Mutations in a minibinder against a PEBP family protein

The site on this target, a PEBP family protein from an unclassified member of the Closterium peracerosum-strigosum-littorale complex, posed a mixed chemical problem. It consisted mostly of loops, with proline, methionine and tryptophan side chains close to lysine and arginine, so a binder had to accommodate both nonpolar surface and positive charge. All structures and outcomes reported here are unconfirmed predictions from a computer model, not measurements.

Target sequence: MEAAHEALVKGGVIGDVLDDFMPSMDMKVKYGDREVQNGDELTPSEAAAAPFVEIAGRHENGDLYTLVMSDPDAPSPDNPVAAEWLHWLVVNIPGATTLPHSSAGDPVTAYKGPSPPMGVHRYVLALFRQPQRITAHAPAARKGFKARQWASQHGLGRPVAAVFFRARKEE

Starting binder sequence: DNDFEEIEEIIEKVAENMDEEEIREVLRKLDKFLRILDKMIKRAKGKSEEELKILKKLREMFLIFKWFFQEFLDEKEEEEEEKQ

Predicted complex (target, then binder):
């Protein structure tokens, strides 16, 4: 928990994307056989398809989660005028499920893998516990998303977990 | 700083009135221009630092153009998938 917090602070994820929080749950994110550690660099090809996500820990009956994946560095980390770029939004993920958590909820914005045009971008997966079931409409555009604002508007508190990786243009 | 905002606004205005094939044609032309820029950068490397800096800046602008046009095309394709 403290190591995860330190990584999110060093990566600027706390600050640029999320308000300060202490991770209280462990979220595993896997692309193929590769489990993401905070700050890892993946190629866009490695992250082209939606990852396997597991929300580890003890879940009470009826616990629901929201998963957000966004890029605070789009189109360029030096001038991120399209930030945050929304890559994936899933709501109503039941904690108690026999399915992978990444497959168990209601998708709102379909997964779109990283395709950074220049520079090294962060891709932040943030997990929120829901106080109740959410009915949400997909944002009109992926650009200009604000994860903390969206969370506040839907009655979500601070995140319970976050994981990020980096990617750059393949070539 | 505001150069990318202006680029984004211009591309949205232009792309709104284009069909998918027109956008694909723009993307093909942008790819051609990027390949030409890559060759020019290769030739300038080690010869003119000033020219290299200018060419790299131009390449960045075209990469951003391409990215915004590709994003708009992807959104059109996502809308078509939702209708099916």
């Amino acid at each position: 928990m403290e190591a995860a917090h330190e990584a999110l602070v060093k990566g600027g994820v706390i600050g640029d994307v999320l308000d300060d929080f202490m991770p209280s749950m462990d979220m595993k994110v896997k692309y193929g056989d590769r489990e993401v550690q905070n700050g890892d660099e993946l190629t866009p090809s490695e992250a082209a398809a939606a990852p396997f996500v597991e929300i580890a820990g003890r879940h009470e009956n009826g616990d629901l989660y929201t998963l957000v994946m966004s890029d605070p560095d789009a189109p360029s980390p030096d001038n991120p005028v399209a930030a945050e770029w929304l890559h994936w939004l899933v709501v109503n993920i039941p904690g108690a499920t026999t399915l992978p958590h990444s497959s168990a909820g209601d998708p709102v914005t379909a997964y779109k893998g990283p395709s950074p045009p220049m520079g090294v971008h962060r891709y932040v997966l943030a997990l929120f516990r829901q106080p109740q079931r959410i009915t949400a409409h997909a944002p009109a555009a992926r650009k200009g998303f604000k994860a903390r604002q969206w969370a506040s508007q839907h009655g979500l508190g601070r995140p319970v977990a976050a994981v990020f990786f980096r990617a750059r243009k393949e070539e | 700083d505001n150069d990318f905002e202006e680029i984004e606004e211009i591309i949205e205005k232009v792309a709104e009135n284009m069909d998918e094939e027109e956008i694909r044609e723009v993307l093909r032309k942008l790819d051609k221009f990027l390949r030409i820029l890559d060759k020019m950068i290769k030739r300038a490397k080690g010869k003119s630092e000033e020219e290299l800096k200018i060419l790299k800046k131009l390449r960045e602008m075209f990469l951003i153009f391409k990215w915004f046009f590709q994003e708009f095309l992807d959104e059109k394709e996502e809308e078509e998938e939702e209708k099916q």

The 84-residue binder met the target mainly through its first and third helices. Each candidate was made from the running best, initially the starting design, and compared with it.

The first candidate changed E to S at position 12, in helix 1, and predicted affinity stayed about the same. A salt bridge with target K143 became a hydrogen bond to the same lysine, which apparently served about as well. The mutation was not kept.

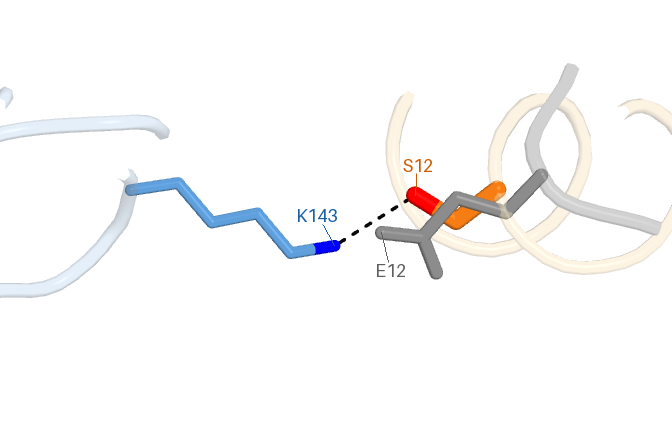
E to S at position 12 beside target K143, with the old side chain gray, the new one orange and the target blue. In every panel, a dashed line is a polar contact in that particular model; only those that persist from model to model count as bonds in the text.

Changing F to Q at position 4, also in helix 1, left the modelled interaction essentially unchanged. The phenyl ring had rested against target N79 and V81. Glutamine lost V81 but hydrogen-bonded to N79, perhaps an even exchange. The starting design remained the running best.

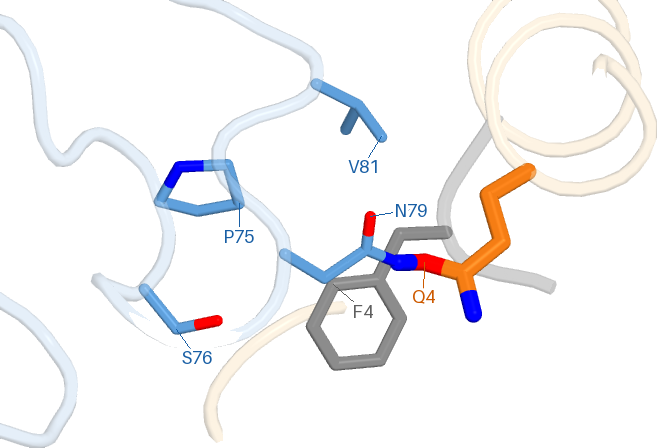
F to Q at position 4, with target P75, S76, N79 and V81.

The next candidate combined D to E at position 1, L to Y at position 63 and F to M at position 68. Predicted affinity fell sharply, and the set was discarded. In helix 3, binder L63 had lain against target M118 and K169, and F68 against P75 and A82, while the backbone of D1 had hydrogen-bonded to N79. The mutant could not be placed reliably, so its contacts offered no explanation.

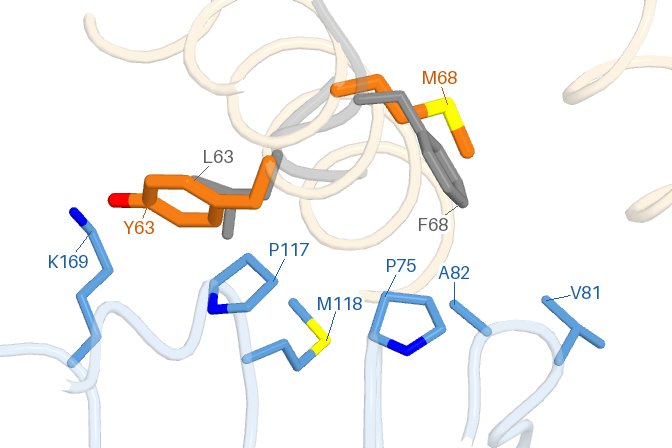
L to Y at position 63 and F to M at position 68, with target P75, A82, M118 and K169.

Three mutations in helix 3, E to G at position 60, F to V at position 68 and E to Y at position 71, were predicted to destabilize the complex greatly and were dropped. The original residues had contacted target M118, P75 and A82, and W85, respectively. Again the binding geometry was uncertain. Glycine can loosen a helix and valine covers less surface than phenylalanine, but neither effect was isolated.

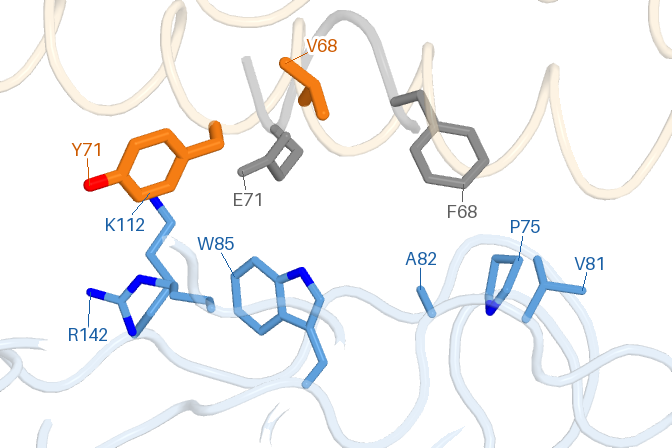
E to Y at position 71 and F to V at position 68, with target P75, A82, W85 and K112.

With E to M at position 71 alone, predicted affinity rose. Methionine retained the contact with target W85 and also reached K143, although binder E5 drew away from V81. A flexible, uncharged side chain probably suited the indole ring and the lysine's hydrocarbon stem better than a carboxylate did. This candidate became the running best.

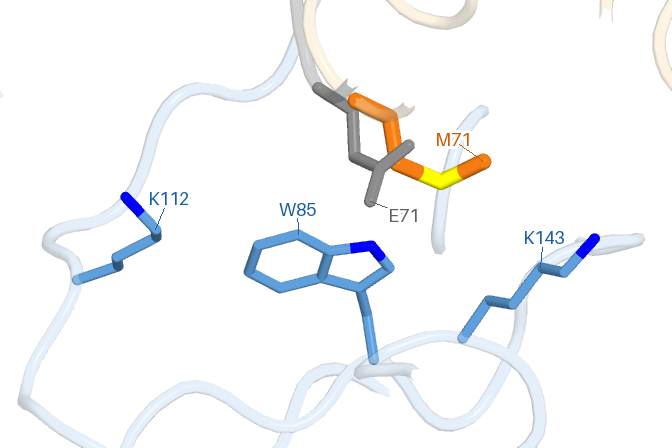
E to M at position 71, with target W85, K112 and K143.

A change of E to A at position 8, in helix 1, was expected to give a weaker binder and was rejected. Alanine could not replace the salt bridge with target K143, and renewed contact between binder E5 and target V81 evidently did not compensate. The charge pair therefore appeared to matter.

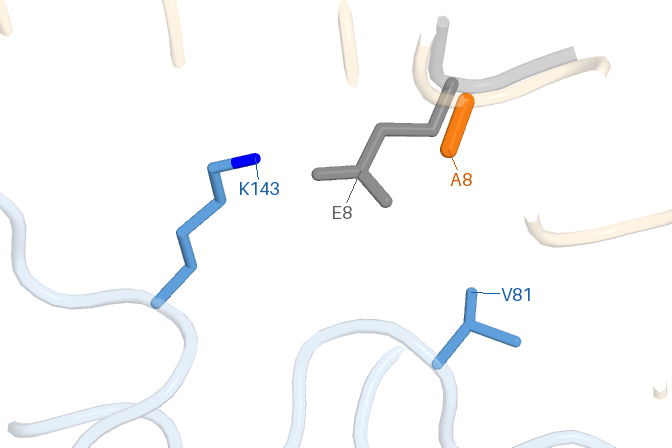
E to A at position 8, with target V81 and K143.

Replacing D with H at position 1 made no clear difference to predicted affinity. The backbone hydrogen bond to target N79 gave way to a glancing contact, suggesting that this terminal loop residue contributed little. The running best was unchanged.

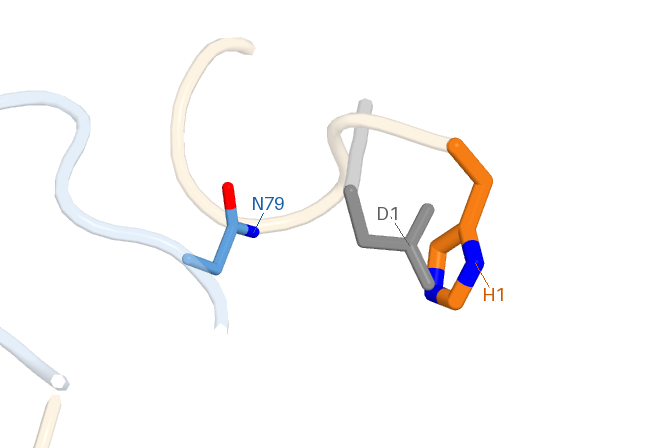
D to H at position 1, with target N79.

With F to W at position 4, E to N at position 5 and E to F at position 75, the modelled interaction got weaker, and none was retained. In the running best, F4 contacted target P75, S76, N79 and V81. The bulkier tryptophan kept only the last two, and binder M71 lost K143. Positions 5 and 75 stayed peripheral, so poorer packing was a plausible cause.

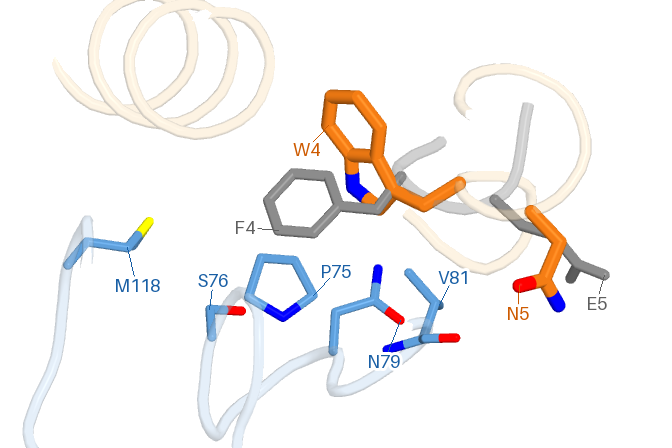
F to W at position 4 and E to N at position 5, with target P75, S76, N79 and V81.

For D to G at position 1, E to D at position 5 and E to D at position 75, predicted affinity was lower, and the candidate was set aside. Glycine kept the backbone bond to target N79, D5 settled against V81, and D75 lost faint contacts with A141 and K143. These small shifts did not explain the result, though aspartate generally supports helices less well than glutamate.

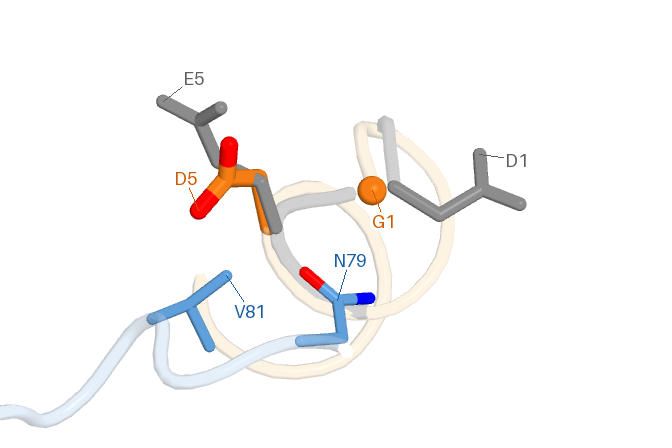
D to G at position 1 and E to D at position 5, with target N79 and V81.

Together, R to Q at position 59, L to F at position 63 and M to V at position 71 were predicted to destabilize the complex and were not adopted. Binder F63 added target P117 to the existing K169 contact, but Q59 gave up a salt bridge with E171. The shorter V71 kept W85 without reaching K143, and binder D74 lost its packing against K112. The losses presumably outweighed the gain.

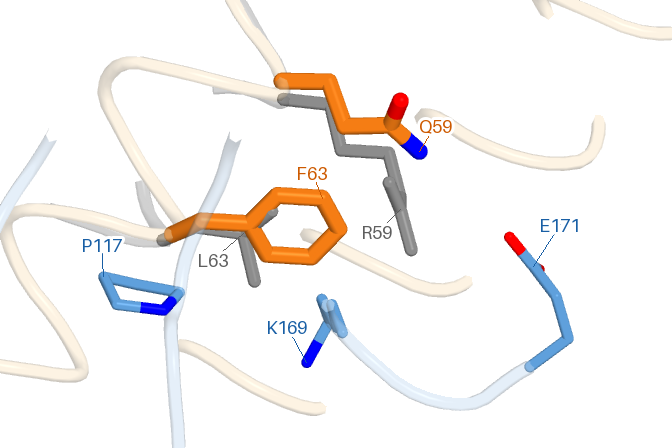
L to F at position 63 and R to Q at position 59, with target P117, K169 and E171.

Predicted affinity held about level with E to R at position 5, M to Q at position 71 and F to A at position 72. Binder R5 leaned on target V81, while A72 lost a marginal contact with K143. Q71 stayed against W85 and exchanged K143 for a hydrogen bond to K112, hinting that a long, neutral polar residue could also serve there. The running best stood.

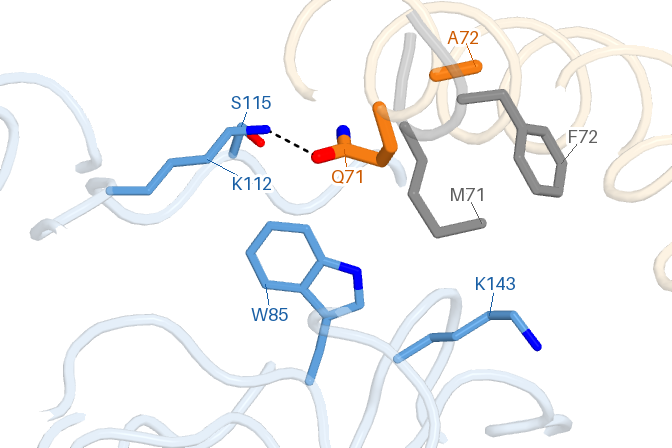
M to Q at position 71 and F to A at position 72, with target W85, K112 and K143.

Another candidate carried E to R at position 5, E to D at position 16 and L to N at position 63, and was predicted to stabilize the complex. Binder N63 contacted target P117 as well as K169, and the adjacent I64 also gained P117. R5 only grazed V81, and position 16 remained away from the target. Closer seating of helix 3 on the proline may have helped, but no mutation could be credited alone. All three entered the running best.

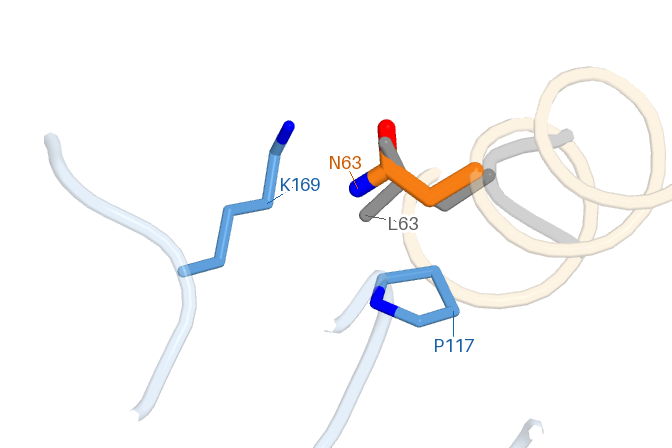
L to N at position 63, with target P117 and K169.

Predicted affinity fell with R to N at position 5, E to S at position 12 and E to A at position 75, so these were left out. N5 moved against target V81, but A75 lost light contacts with A141 and K143. Unlike in the first candidate, S12 formed no hydrogen bond to replace the K143 salt bridge. Removing two acidic groups near that lysine may have been costly.

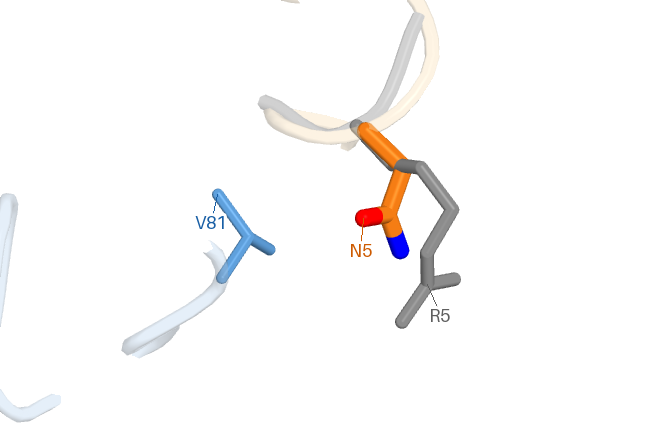
R to N at position 5, with target V81.

The combination of F to W at position 4, F to L at position 72 and E to L at position 78 was expected to be a much weaker binder and was discarded. W4 hydrogen-bonded to target S76 but lost M118, L72 no longer brushed K143, and L78 forfeited the salt bridge with R142. Elsewhere, binder W67 lost its hydrogen bond to the S115 backbone, M71 left W85, and D74 no longer lay against K112. Such widespread losses suggested that helix 3 had shifted.

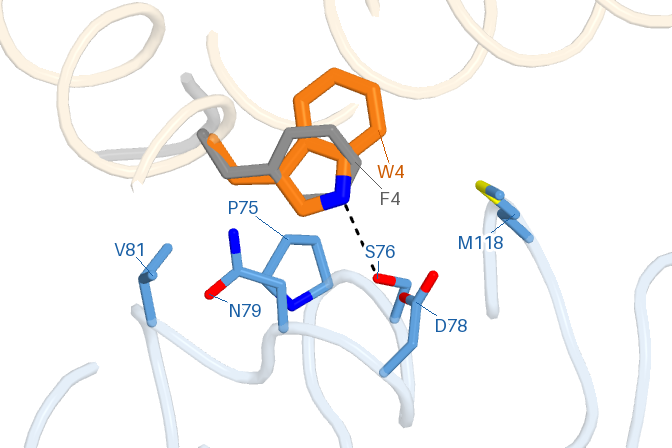
F to W at position 4, with target P75, S76, N79, V81 and M118.

Changing K to A at position 83, near the binder's C terminus, had no appreciable effect on predicted affinity and was not kept. Neither residue made lasting contact with the target.

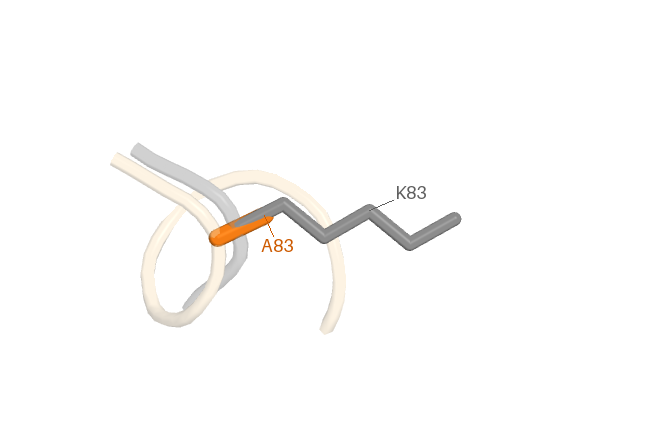
K to A at position 83, with no target residue near enough to be drawn.

The best design overall carried E to R at position 5, E to D at position 16, L to N at position 63 and E to M at position 71. Its interface was modelled with confidence, and its predicted affinity was far higher than the starting design's.

Final binder sequence: DNDFREIEEIIEKVADNMDEEEIREVLRKLDKFLRILDKMIKRAKGKSEEELKILKKLREMFNIFKWFFQMFLDEKEEEEEEKQ

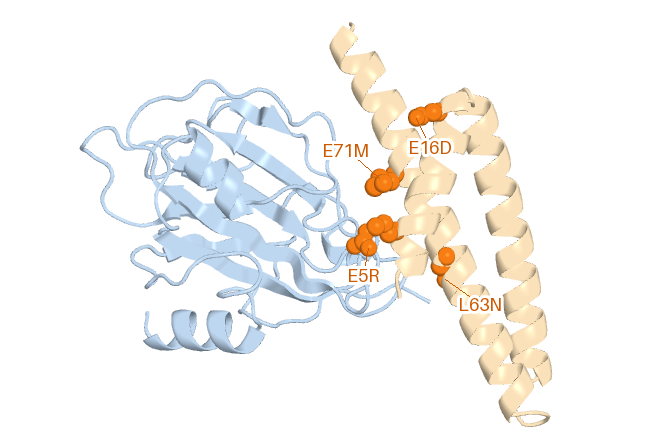
The final complex, with the target pale blue, the binder pale orange and the mutated side chains as orange spheres.

The predictions favored a nonpolar center with acidic residues around it. Binder W67, never mutated, contacted target A74, P75, A82, W85 and P117 and hydrogen-bonded to the S115 backbone. It was supported by I64 against P75, P117 and M118, F68 against P75, and F4 across the loop from P75 to V81. Position 71 did better with methionine than glutamate beside W85, and position 63 accommodated a small amide beside P117 and K169. Acidic side chains at binder positions 8 and 12 paired with target K143, position 74 with K112, and position 78 with R142. The predictions argued most directly against removing E8. Replacing F68, putting tryptophan at position 4 or removing E78 also appeared unfavorable, although each was tested only alongside other mutations.